The surface that this binder covered on the target, an actinomycete CdiI immunity protein domain-containing protein, consisted of strands bearing aromatic and leucine side chains, an adjoining loop and flanking helices, with acidic residues scattered around them. The binder was a 74-residue minibinder that met it with an N-terminal loop and two helices. All structures and changes in binding described here came from computation, not from measurement.

Target sequence: MTTWFRTYYEDENLWLYFEADDEGWATRHVEVRGTDARPVTAASLEEVLHLRDHADPSAMDRYERQYGVLADAPLDGWQTQPQAAEISAEEFEQLWADARRILGGPN

Starting binder sequence: MPDRERDFEMSPELVVLFRRLRQLARGEKFSLEQLERMYERFEEFLKVASPEQAEDIEEALEYLADYIEENFLQ

Computed backbone of the complex, before any changes:
Amino acid sequence: MTTWFRTYYEDENLWLYFEADDEGWATRHVEVRGTDARPVTAASLEEVLHLRDHADPSAMDRYERQYGVLADAPLDGWQTQPQAAEISAEEFEQLWADARRILGGPN
Amino acid sequence: MPDRERDFEMSPELVVLFRRLRQLARGEKFSLEQLERMYERFEEFLKVASPEQAEDIEEALEYLADYIEENFLQ
């Protein structure tokens, strides 16, 4: 039901990692720079929906600056994207945890 | 609850391009080279776009062209 996969975005040298539901919507998304493996995005649908329902617009803006912007369309055609591969749930969890630690910081 | 902005599917690369455009609109800084690359990639996607995708891609191209003209032309 849930699918975890990666693709590579050549123009910015970014690795793209997705957790997607059976309708193609990204429930979590991680982006990592290919040069130094530095995460630049680690956003989740659960957090976005919570902020939309319970917080003012400035809180969403701060979230997106800190954790990146979550996909706003169902994903399709990822299998033909550069370097595309399905990954394990365990691999995705490790990428997510590392990215959230780095992007969240001590403060 | 249909709070999605788009009712059509996109490839991961196209999703990234639209997200970069959103970041640009919020004030994130991109080099002229980055903006021109985005423009070229949107043009390439337009060649194979569905009718629904084409509308949004054409709006993105117009936005990028206007932005480049206003911020980078002498």

Each mutant was made from, and compared with, the parent sequence, meaning the best design up to that point. Edits always refer to the binder.

Asp3Glu/Pro12Ala was predicted to leave the binder holding the target far less tightly. In the parent sequence, Asp3 formed a salt bridge with target Arg52, while Pro12, at the start of the first helix, nestled against target Phe18, Trp78 and Gln81. The mutant could not be placed reliably. Losing the proline ring seemed the more drastic change, but the two edits were not separated.

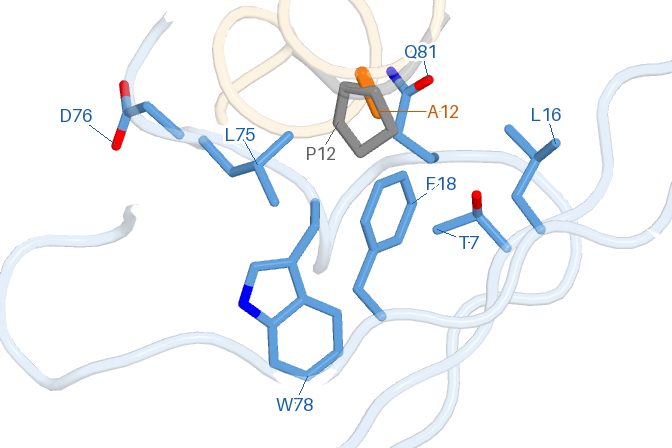
Pro12Ala, laid onto the parent sequence's pose, with the old side chain gray, the new one orange and target residues, including Phe18, Trp78 and Gln81, blue. Each close-up shows one of several predicted models, with close polar atoms joined by dashes; the text follows the consensus of the predictions, so the two can differ.

In the model, Pro12Tyr rendered the binder less sticky toward the target. No dependable binding arrangement emerged. Proline is compact and often sits well at the start of a helix, so tyrosine may have been too bulky beside target Phe18 and Trp78, or may have loosened the backbone.

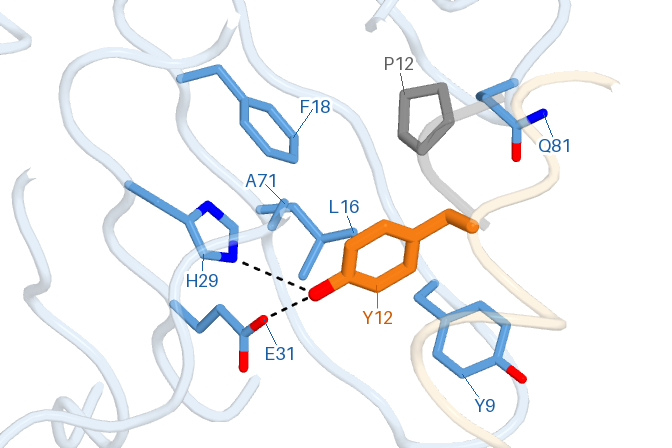
Pro12Tyr, with target Tyr9, Leu16, Phe18 and Gln81.

For predicted binding, Asp3Phe was beneficial. This loop position gave up its salt bridge with target Arg52 and instead laid a ring against target Val48 and Asp72, while neighboring contacts shifted. Exposed salt bridges compete with water, so covering nonpolar surface was plausibly worth more. This mutant became the parent sequence.

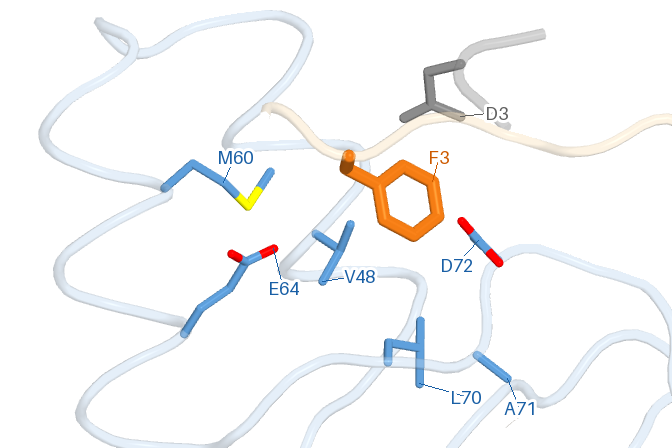
Asp3Phe, with the earlier binder laid onto the new pose, near target Val48, Leu70 and Asp72.

Ser11Phe made the binder's predicted hold much weaker. Ser11, just before the first helix, had only grazed target Leu75, Asp76 and Gln81, and the mutant's placement was uncertain. Those light contacts did not explain so large a loss, although a small polar residue may have suited the entry into the helix.

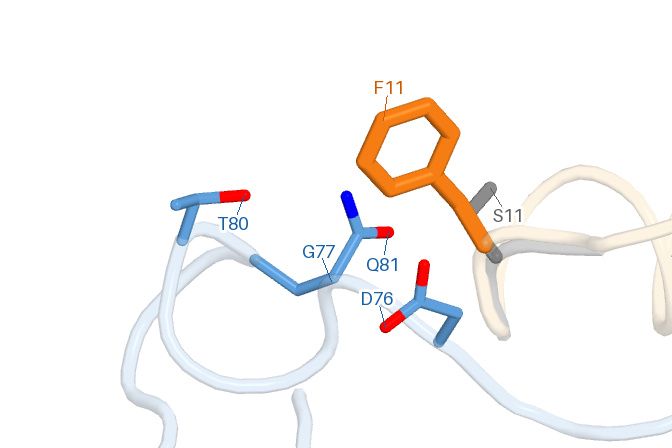
Ser11Phe, with target Asp76, Gly77, Thr80 and Gln81.

Phe3Leu/Phe8Val rendered the modelled binder less sticky. Phe3 had rested on target Val48 and Asp72, whereas Phe8, further along the loop, only brushed target Ala73 and Pro74. Both edits replaced rings with smaller side chains, and no trustworthy complex resulted, so neither could be blamed alone.

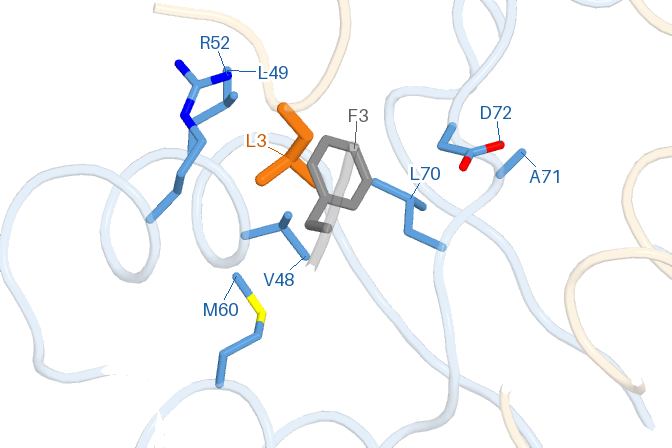
Phe3Leu, laid onto the parent sequence's pose, with target Val48, Leu70 and Asp72.

For computed binding, Arg26Trp was essentially inconsequential. Arg26, late in the first helix, had formed salt bridges with target Asp61 and Glu64; tryptophan instead leaned on target Glu64, Arg65 and Val69. Binder Arg19 and Arg20 also lost polar contacts. The new packing may have roughly repaid these losses, and the parent sequence kept its arginine.

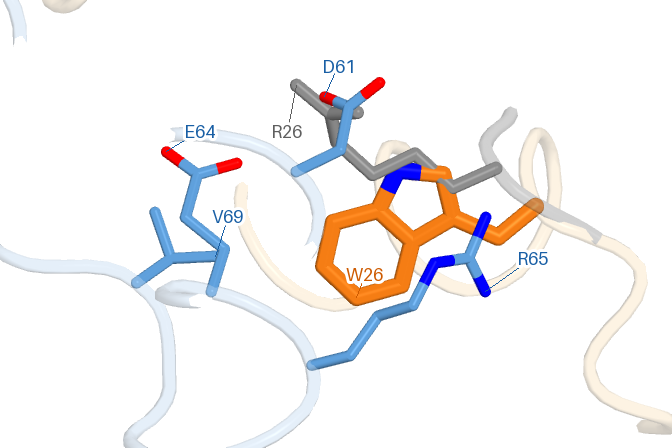
Arg26Trp, with target Asp61, Glu64, Arg65 and Val69.

Arg6Ser was expected to leave the binder attached less tightly. In the binder's loop, Arg6 had lain along target Asp72 and Ala73, holding Asp72 by both a salt bridge and a hydrogen bond between backbones. The mutant had no reliable placement, but serine lacks the reach and charge to do the same side-chain work.

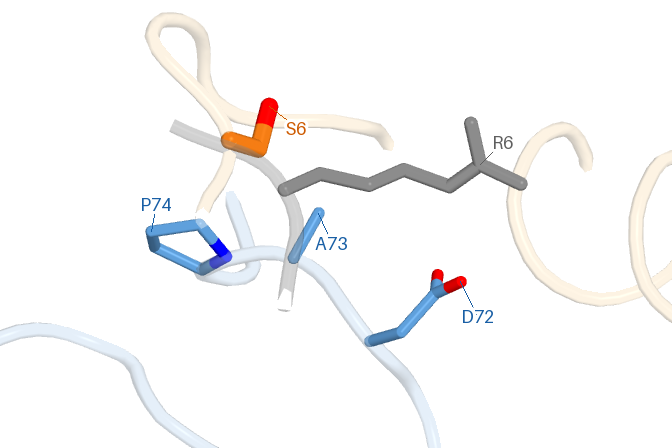
Arg6Ser, with target Asp72, Ala73 and Pro74.

In the prediction, Phe3Asp/Met10Gly made the binder far less sticky, with no credible bound arrangement. The first edit undid the favorable ring against target Val48. The second removed a loop side chain that had touched target Ala73, and glycine's flexibility may have unsettled the backbone hydrogen bonds to target Pro74 and Asp76. Its own share of the loss was not isolated.

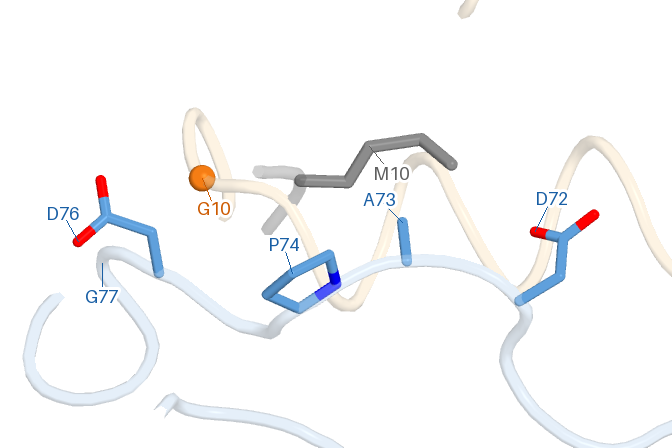
Met10Gly, laid onto the parent sequence's pose, with target Ala73, Pro74 and Asp76.

Glu13Ser/Val16Leu was beneficial for predicted binding. Both positions lay in the first helix and stayed against target Tyr9. Serine removed a negative charge near target Asp11 and added a hydrogen bond to target Gln81, while leucine offered more nonpolar bulk to the same partners as valine, target Tyr9 and Leu16. Binder Arg41 also regained a salt bridge with target Asp11. Either edit could have helped, and both were carried forward.

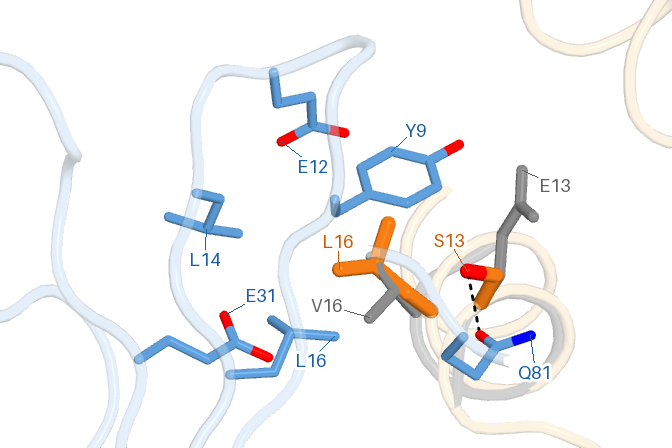
Glu13Ser/Val16Leu, with target Tyr9, Leu14, Leu16 and Gln81.

Glu5Arg was predicted to leave the binder gripping the target far more tightly. The loop glutamate had made a salt bridge with target Arg52; arginine lay against target Trp25 instead. Its long chain and flat, positive tip suit an aromatic face, which may explain why the exchange paid. The edit joined the parent sequence.

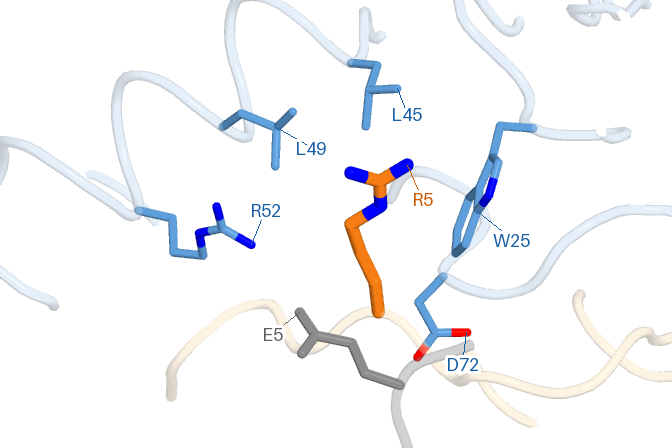
Glu5Arg, with target Trp25, Arg52 and Asp72.

Arg5Val rendered the binder much less sticky in the model. Valine scarcely reached target Trp25 or Asp72, and binder Arg6 lost its packing against that aspartate. Being nonpolar was apparently not enough here without arginine's length or charge.

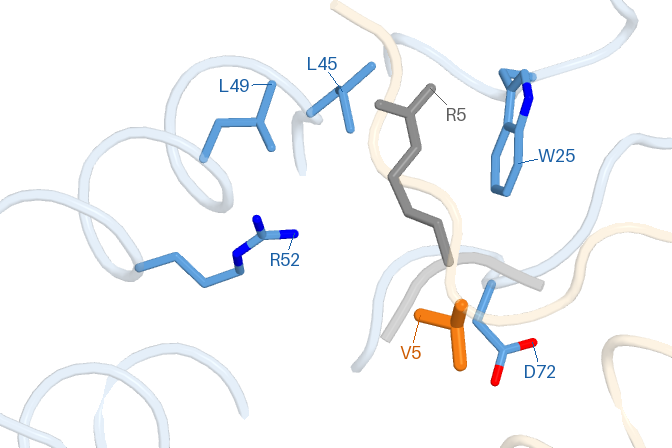
Arg5Val, with target Trp25, Arg52 and Asp72.

For predicted binding, Arg6Val was very harmful. Valine still touched target Ala73 but lost the salt bridge, packing and backbone hydrogen bond with target Asp72. Binder Arg5 also slipped off target Trp25, suggesting that these neighboring arginines helped position each other.

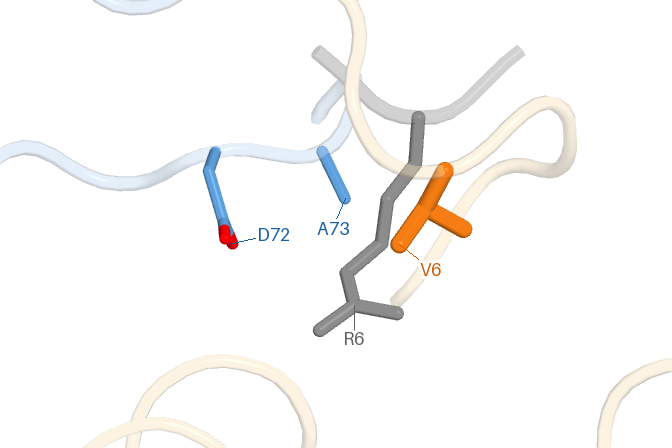
Arg6Val, with target Asp72 and Ala73.

Ser11Phe/Arg37Asn greatly loosened the binder's predicted hold, and the complex could not be modelled with confidence. Ser11 had skimmed the target around Asp76, while Arg37, in the second helix, had rested against target Asp11. Since Ser11Phe alone had been very damaging earlier, it could have accounted for the loss, leaving the effect of Arg37Asn unknown.

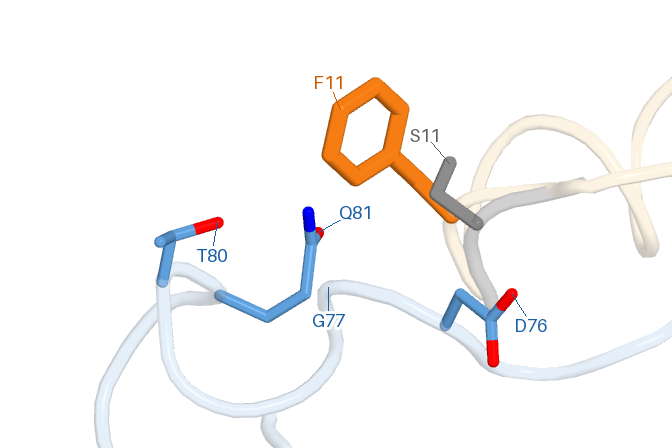
Ser11Phe in the double mutant, with target Asp76, Gly77, Thr80 and Gln81.

As computed, Phe8Met made the binder less sticky. Both side chains made only glancing contact with target Ala73 and Pro74, so the local contacts did not explain the result. Farther away, binder Arg20 and Arg26 lost their packing against target Glu12 and Asp61, respectively.

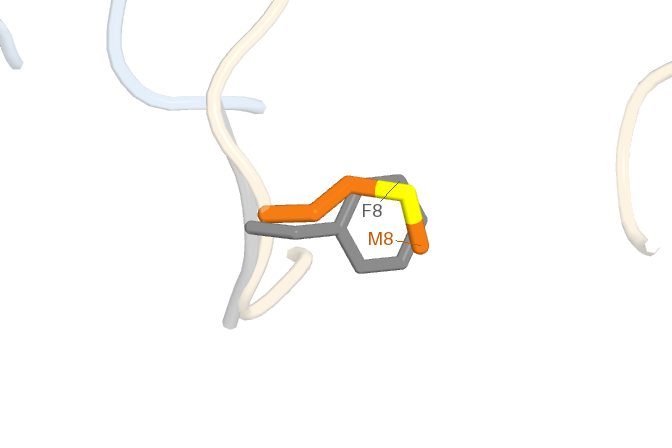
Phe8Met, with no target residue close enough to be drawn.

Arg6Gln was very harmful to modelled binding. Glutamine, polar but uncharged, kept only faint contact with target Asp72 and Ala73, and binder Phe3 came away from target Leu70 and Asp72. A new salt bridge from binder Arg22 to that aspartate apparently could not substitute for the one lost in the loop.

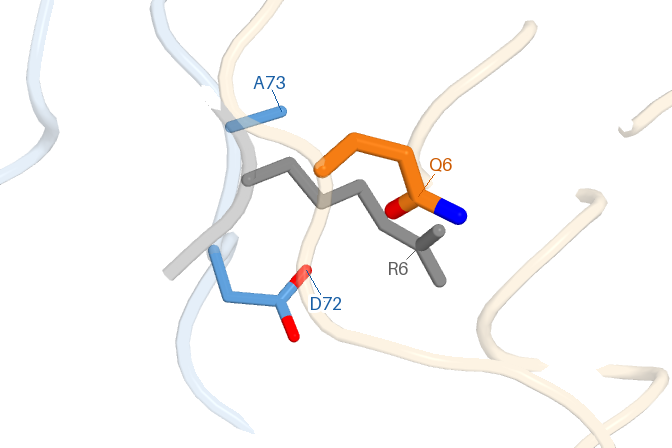
Arg6Gln, with target Asp72 and Ala73.

With Arg19Ile, the binder was predicted to bind the target more tightly. Arg19, midway along the first helix, had made a salt bridge with target Glu31, hydrogen-bonded to target His29 and the Val69 backbone, and pressed against target Val69 and Leu70. Isoleucine kept only the packing on Val69, while binder Leu16 gained contact with target Leu14. Perhaps arginine's polar bonds had not repaid the cost of drawing its charge out of water. The edit was kept.

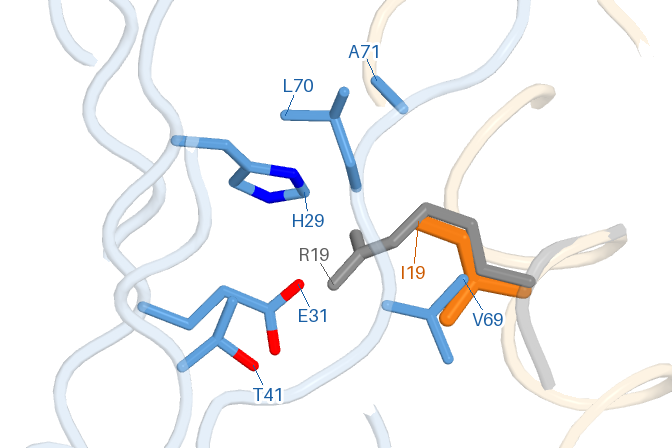
Arg19Ile, with target His29, Glu31, Val69 and Leu70.

The best design overall thus carried Asp3Phe/Glu5Arg/Glu13Ser/Val16Leu/Arg19Ile and was predicted to bind far better than the start.

Final binder sequence: MPFRRRDFEMSPSLVLLFIRLRQLARGEKFSLEQLERMYERFEEFLKVASPEQAEDIEEALEYLADYIEENFLQ

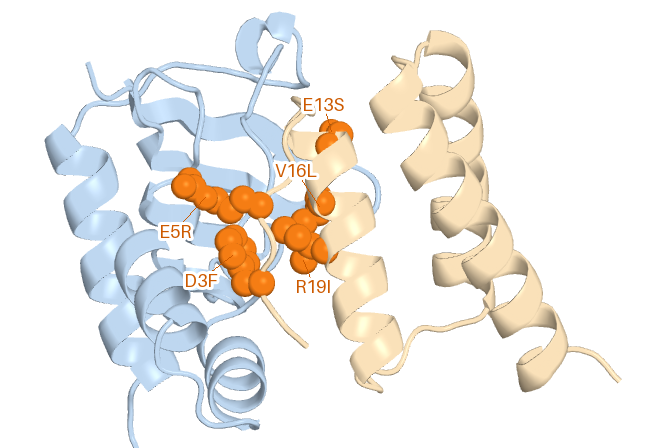
The final complex, with the target pale blue, the binder pale orange and side chains that differ from the start as orange spheres.

In the binder's loop, the predictions favored an aromatic ring at position 3 against target Val48 and Leu70, arginine at 5 against target Trp25, and arginine at 6 paired with target Asp72. The backbone of binder Met10 fastened this stretch to the target's loop. In the first helix, the predictions favored proline at 12, the combination of a small neutral residue at 13 with leucine at 16, and nonpolar isoleucine at 19. Binder arginines at 20, 22, 26, 37 and 41 met the target's acidic residues, although tryptophan served about as well at 26.

The predictions argued against shorter, uncharged side chains at binder positions 5 and 6, bulky rings at 11 and 12, and replacing Phe8, however lightly it touched the target. They also gave no reason to preserve every salt bridge: at positions 3, 5 and 19, the favored side chain gave one up and lay against nonpolar or aromatic surface.